Researcher: The target is a DUF1330 domain-containing protein from Pseudomonadota.

Target sequence: MLKNKAAYLLFSFSQSENMKGFGTYARIADVILKKFGGELIIAGANASSISTFEGCWPAETGLSMIQFPSRQHLEDFWNCTEYQEIIEMRTNILKPNFTIGFSNK

Starting minibinder: SAYRRILESIASLIRFAIDEARSSGNEDLLETAEQFLPQVERSLEIGDPDDEDAMDEDDALYFLIVLSAKIPDPEVKAEFDRRFDAIIAEAEAN

Predicted structure:
């Protein structure tokens, strides 16, 4: 039988000139994601650490990734009431480029 | 003030990360920590978290979340995170 595979939340934001207040979201989100076994494994790779081999990558845009123990853990994190209640704290400050989840099944 | 004490503790922990990055050759950690430290120091000079140009405690604590994720050595990461948790506990006590 195949064991559960890790799942990943991959996300990117166009950085705002004014990030004041983002820390409140980040602190609360960090507590919530840890309850679901999440671990931030790529923390804001900046443009200098991103190579664009094919396609387009927007200027001044970072990339982050959180690892979860399973797809179910990732989905439970995203859909939980606590996290859903704070999403606007983030999106009022940073315009999301994308937020996607994936796993190896 | 509690704000000043918290930011001073954060700056001290960022300097720990800088020292670690230099000794281990971790360029990503070093570049990030050296970008963060002046912003915390400027906020300490301003001394007012409500000033438009100053960071509040949560903004400065966010820097520690980012730095922790860039520390690959588990023993170093554990020491960093222990100090980070102590800062959070002090901030929440006030």
């Amino acid at each position: 039988m195949l064991k559960n595979k890790a799942a990943y939340l991959l996300f990117s934001f166009s950085q705002s000139e004014n990030m004041k207040g983002f820390g409140t979201y980040a602190r609360i989100a960090d507590v919530i994601l840890k309850k679901f076994g999440g671990e931030l494994i790529i923390a804001g790779a900046n443009a200098s650490s991103i190579s664009t081999f094919e396609g387009c990558w927007p200027a001044e845009t970072g990339l982050s990734m959180i690892q979860f123990p399973s797809r179910q853990h990732l989905e439970d994190f995203w859909n939980c009431t606590e996290y859903q209640e704070i999403i606007e704290m983030r999106t009022n400050i940073l315009k999301p480029n994308f937020t996607i989840g994936f796993s190896n099944k | 003030s509690a704000y000043r004490r918290i930011l001073e503790s954060i700056a001290s922990l960022i300097r720990f990360a800088i020292d670690e990055a230099r000794s281990s050759g971790n360029e990503d950690l070093l570049e990030t920590a050296e970008q963060f430290l002046p912003q915390v120091e400027r906020s300490l000079e301003i001394g007012d978290p409500d000033d438009e140009d100053a960071m509040d405690e949560d903004d400065a604590l966010y820097f520690l979340i980012v730095l922790s994720a860039k520390i690959p050595d588990p023993e170093v990461k554990a020491e960093f995170d222990r100090r980070f948790d102590a800062i959070i506990a002090e901030a929440e006590a006030n």

Modeller: Every structure and effect here is a computed prediction, unconfirmed by experiment.

Researcher: What does E31I+I65A do to the binder?

Modeller: It ranks far worse than the starting design, which remains the parent. I65, on binder helix 3, rests against target D30, while E31 on helix 2 only grazes target S48. The variant has no reliable placement on the target. Alanine may be too short to replace that packing, though either swap could be responsible.

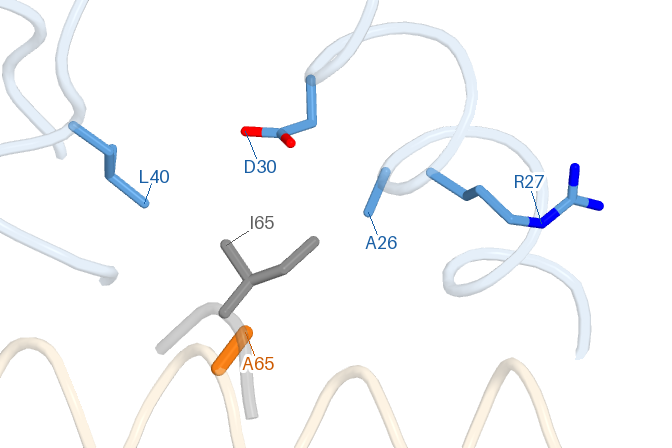
I65A near target A26, R27, D30 and L40, with the old side chain gray, the new one orange and target residues blue. Here and below, any dashes link polar atoms that lie close in one sampled model; only those that persist from model to model count as bonds in the text.

Researcher: And Y62V+A69Q?

Modeller: That is predicted to be deleterious. On helix 3, Y62 lies against target F22 and A26, and A69 against target L40. The new contacts are uncertain, but valine probably covers less of the nonpolar patch than a ring, and glutamine brings a long polar group toward a leucine.

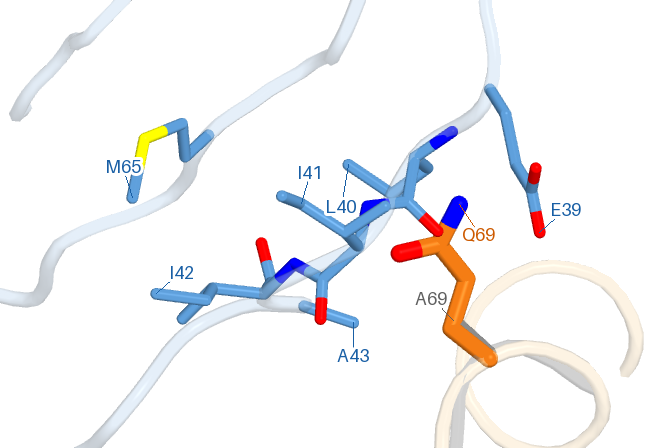
A69Q overlaid on the parent's pose, near target E39, L40, I41 and A43.

Researcher: How does A54Y+K70V fare?

Modeller: It ranks far worse. Loop residue A54 makes a backbone hydrogen bond to target K20, and K70 on helix 3 bonds to the backbone of target A43. Valine's side chain cannot donate a hydrogen bond, but with no dependable complex for the pair, the cause stays open.

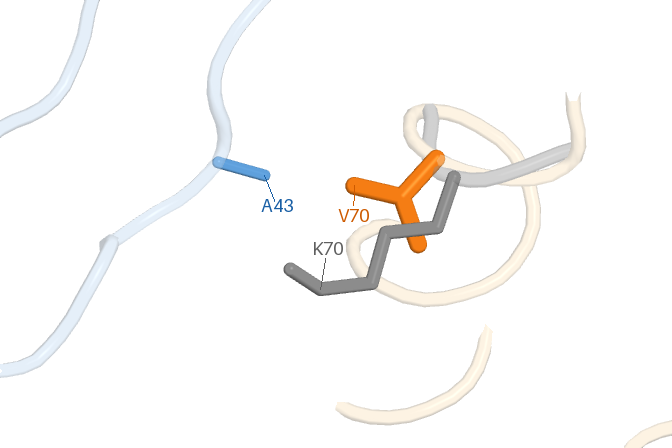
K70V beside target A43.

Researcher: What about D58N+D59E+V66F?

Modeller: These helix 3 swaps are expected to reduce affinity sharply. D58 lies along target G23, T24 and R27, hydrogen bonding to T24 and forming a salt bridge with R27. D59 leans on target K20 and bonds to the backbone of G21, F22 and G23. Binder V66 just brushes target A43. No clear binding mode survives. Asparagine removes the bridge's charge, glutamate may overshoot the backbone site, and phenylalanine may crowd its neighbour.

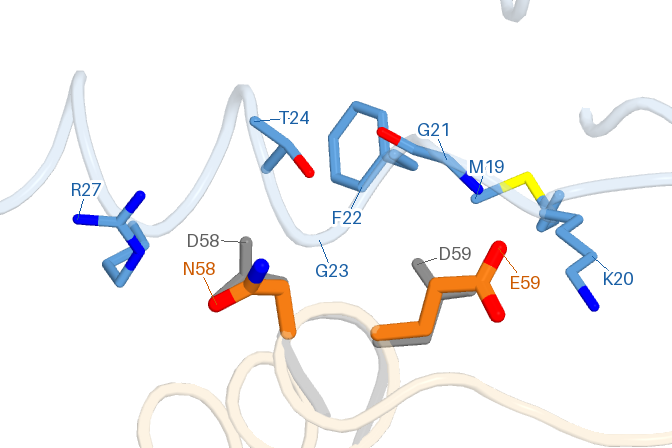
D58N+D59E overlaid on the parent's pose, with target M19 through T24 and R27.

Researcher: And E52L+D58P+Y62R?

Modeller: The set is predicted to be strongly deleterious. Loop residue E52 hardly reaches target K20, so the others are likelier reasons why the binder finds no settled position. Proline gives up the bonds to target T24 and R27 and can disturb a helix, while arginine brings charge to nonpolar target F22 and A26.

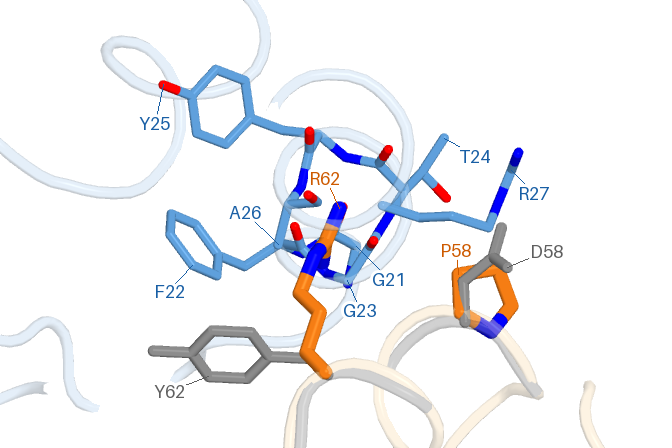
D58P+Y62R overlaid on the parent's pose, with target G21 through R27.

Researcher: What happens with D51Q+E52D?

Modeller: It is predicted to be neutral, so the parent stays. In this binder loop, Q51 keeps the backbone hydrogen bond to target K20, and D52 skims that lysine as E52 does. A backbone contact plausibly cares little about the side chain.

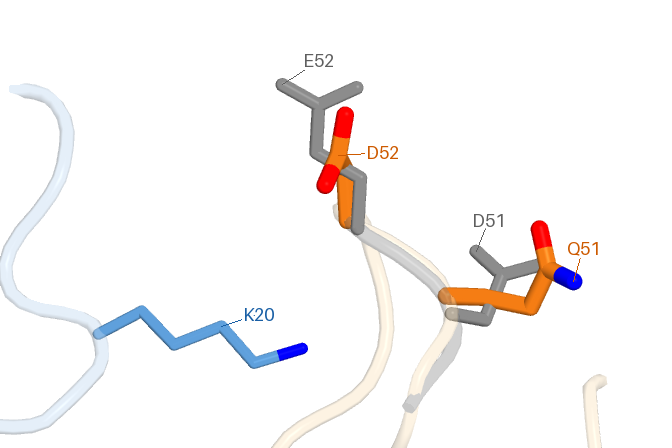
D51Q+E52D beside target K20.

Researcher: Where does D51S+D59S+I65V land?

Modeller: It ranks worse than the parent, where D51 makes a backbone bond to target K20, D59 bonds to the backbone of target G21 to G23, and I65 meets target D30. The variant's own contacts are unclear. Serine at 59 may be too short to hold that stretch of backbone, and valine may offer less packing than isoleucine.

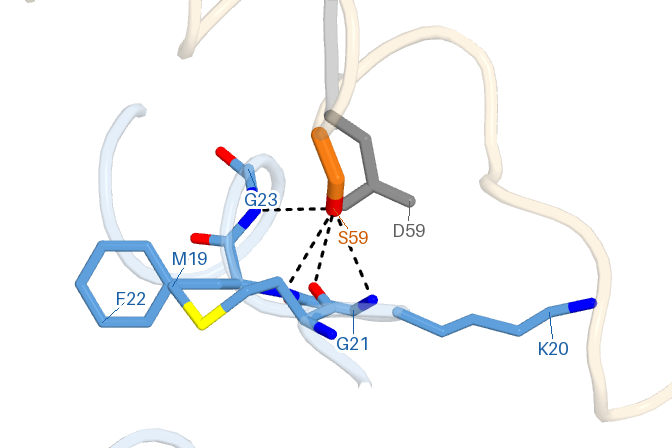
D59S among target M19, K20, G21, F22 and G23.

Researcher: And Q35K+D51A?

Modeller: It ranks about level and is not kept. Position 35 on helix 2 has no lasting target contact with either residue. A51 still makes the backbone bond to target K20, again suggesting that the acid at 51 is dispensable.

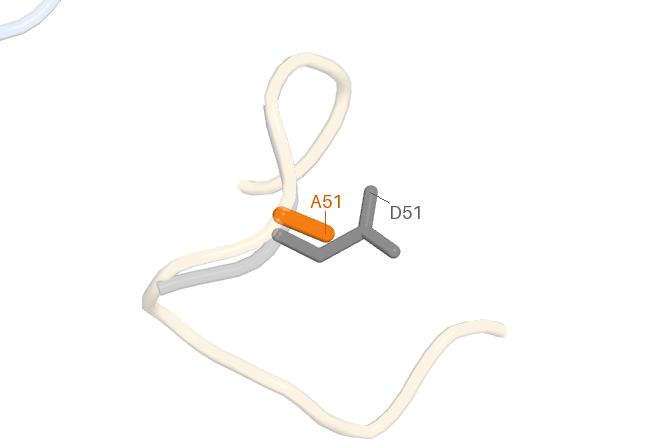
D51A, with no target residue close enough to appear.

Researcher: How about Y62F+F84Y?

Modeller: This ranks better and becomes the parent. F62 covers target F22 and A26 just as tyrosine does, and position 84 on helix 4, previously without a stable contact, now lightly touches target D30. Dropping the hydroxyl at 62 may suit the nonpolar patch, but neither swap can be credited alone. The hydrogen bonds from binder P49 and D51 to target K20, and from binder K70 to target A43, disappear, so they seem inessential.

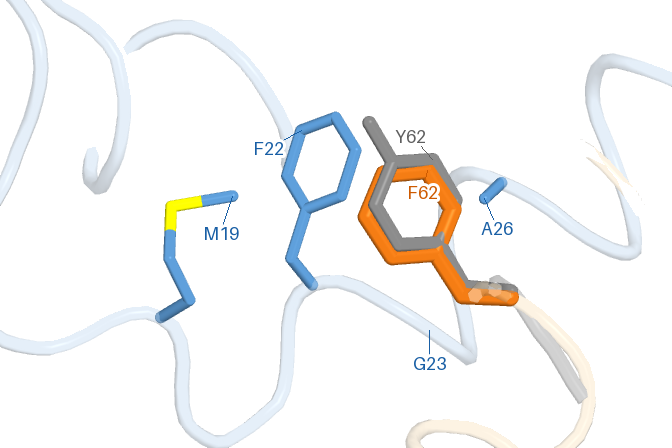
Y62F against target M19, F22, G23 and A26.

Researcher: What does A69L+K77R do?

Modeller: It is expected to reduce affinity. L69 reaches target A43 as well as L40, while R77 on helix 4 loses the lysine's faint contact with target E39. The binder shifts: its D28, E31 and P49 gain hydrogen bonds to target S49, S48 and K20, respectively, but its I65 leaves target A26 and D30. Leucine may wedge helix 3 out of place, at a cost the added bonds do not repay.

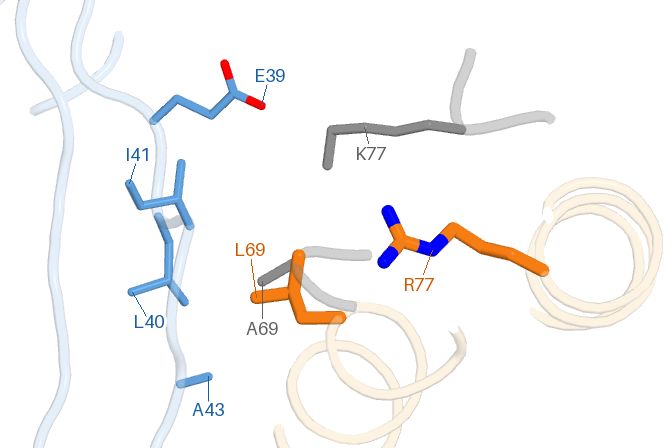
A69L+K77R near target E39, L40, I41 and A43.

Researcher: And D58L+A69G?

Modeller: That design ranks far worse. Leucine cannot reproduce the polar bonds from D58 to target T24 and R27. Glycine removes the methyl group facing target L40 and may loosen helix 3. These are inferences, since the variant's position is unresolved.

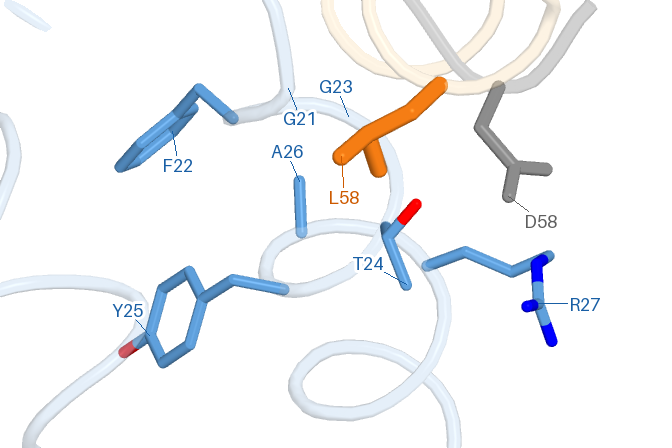
D58L overlaid on the parent's pose, with target G21 through R27.

Researcher: What about V66F+K77N?

Modeller: It is predicted to be strongly deleterious. In this parent V66 sits against target A43, and K77 is at the fringe of target E39. The variant does not dock convincingly. The ring may be too bulky for valine's space, and asparagine offers the glutamate no opposite charge.

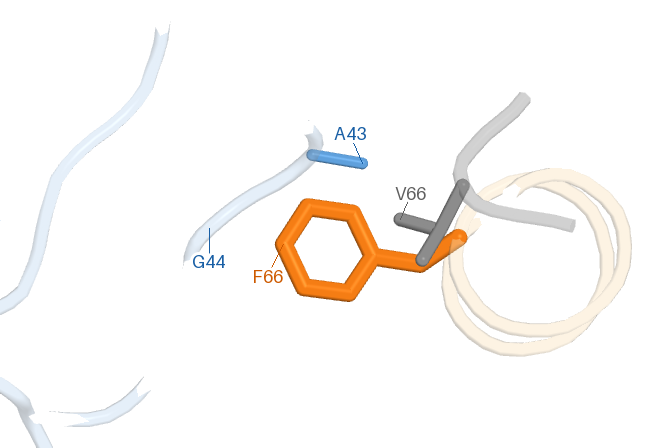
V66F beside target A43 and G44.

Researcher: And D59L+V66L?

Modeller: A large drop in affinity is expected. Leucine at 59 has no side-chain oxygens to take over the aspartate's bonds to the backbone of target G21, F22 and G23, and leucine at 66 adds bulk against target A43. Either could explain why no trustworthy arrangement emerges.

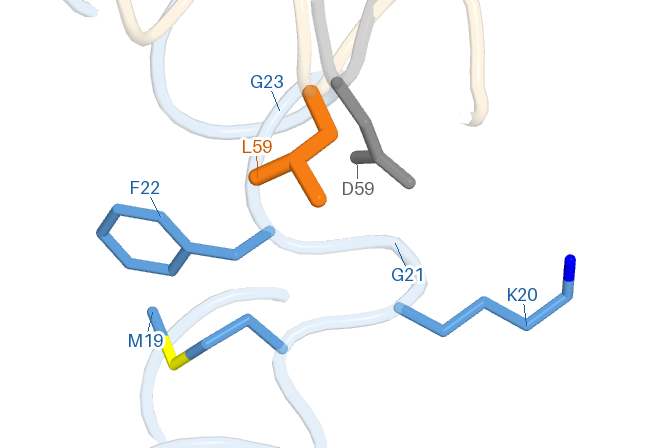
D59L among target M19 through G23.

Researcher: How does A54W+F80I compare?

Modeller: It is predicted to be beneficial, and both swaps carry forward. W54 trades the alanine's backbone bond to target K20 for a glancing touch, while binder D51 regains its own bond there. Position 80 on helix 4 has no persistent target contact before or after. The contacts do not clearly explain the gain, though a large ring is evidently tolerated at 54.

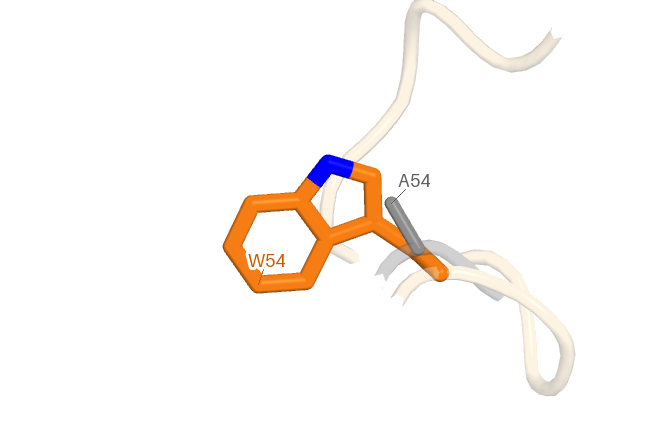
A54W, with no target residue close enough to draw.

Researcher: And F36S+D50R+P72L?

Modeller: The trio is expected to enhance affinity and gives the new parent. Position 36 is on helix 2, and 50 and 72 are in loops. None holds a consistent target contact in either form, so the contacts leave this unexplained.

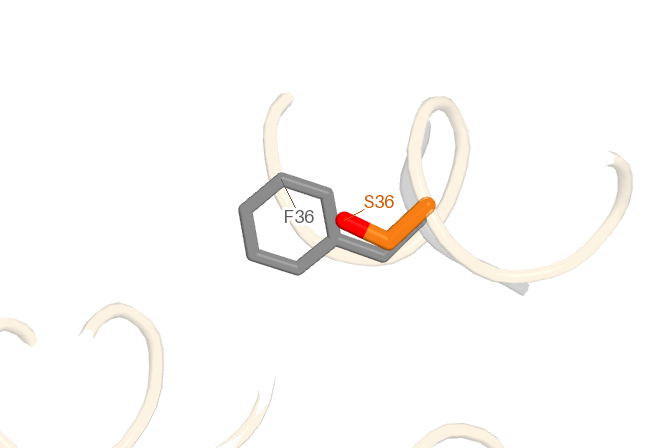
F36S, with no target residue near enough to show.

Researcher: What does F62E+K77L do?

Modeller: It ranks far worse, and the parent stands. F62 covers target F22 and A26, and in this parent K77 forms a salt bridge with target E39. The variant cannot be placed reliably, probably because glutamate puts charge on the nonpolar patch, leucine removes the bridge, or both.

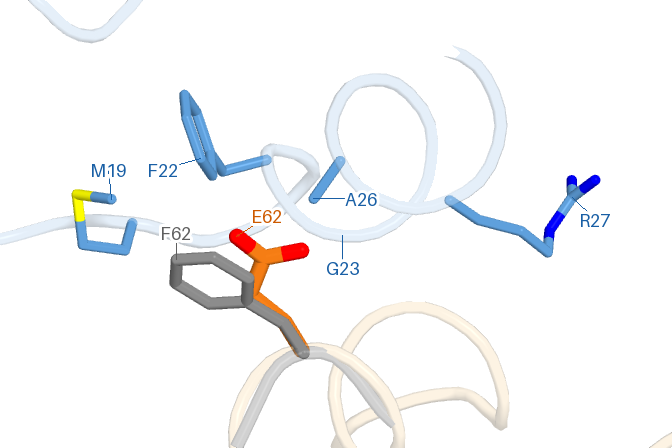
F62E overlaid on the parent's pose, near target F22, A26 and R27.

Researcher: Which design is best overall?

Modeller: The one carrying F36S+D50R+A54W+Y62F+P72L+F80I+F84Y, which ranks far better than the start and has a confidently predicted interface.

Final sequence: SAYRRILESIASLIRFAIDEARSSGNEDLLETAEQSLPQVERSLEIGDPRDEDWMDEDDALFFLIVLSAKILDPEVKAEIDRRYDAIIAEAEAN

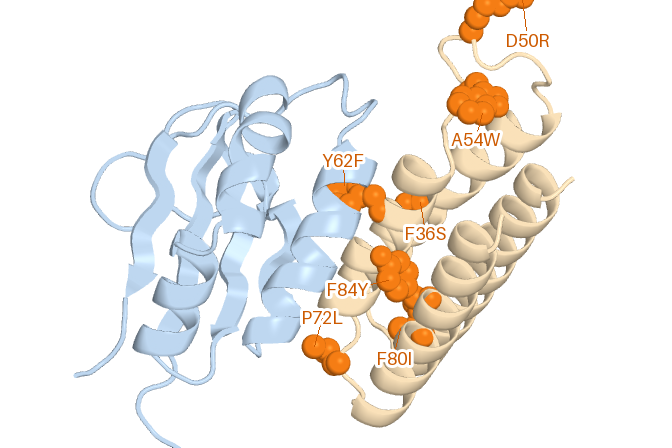
The final complex, with the target pale blue, the binder pale orange and side chains changed from the start as orange spheres.

Researcher: What does this target want from a binder?

Modeller: The predictions favor an interface built on helix 3, although the swaps come in groups, so each preference is inferred. They favor aspartate at 58 for target T24 and R27, aspartate at 59 for the backbone of target G21 to G23, and an aromatic ring at 62 over target F22 and A26. Closely fitted nonpolar residues follow: I65 against target A26 and D30, V66 against target A43, and A69 against target L40. Around them, binder K77 pairs with target E39, binder I88 rests on target R27, and binder E52 makes a backbone bond to target K20.

Designs rank worse when they replace either aspartate, lose the ring at 62, shrink 65, enlarge 66, or replace A69 or K77. The loop positions 51, 52 and 54 appear more forgiving.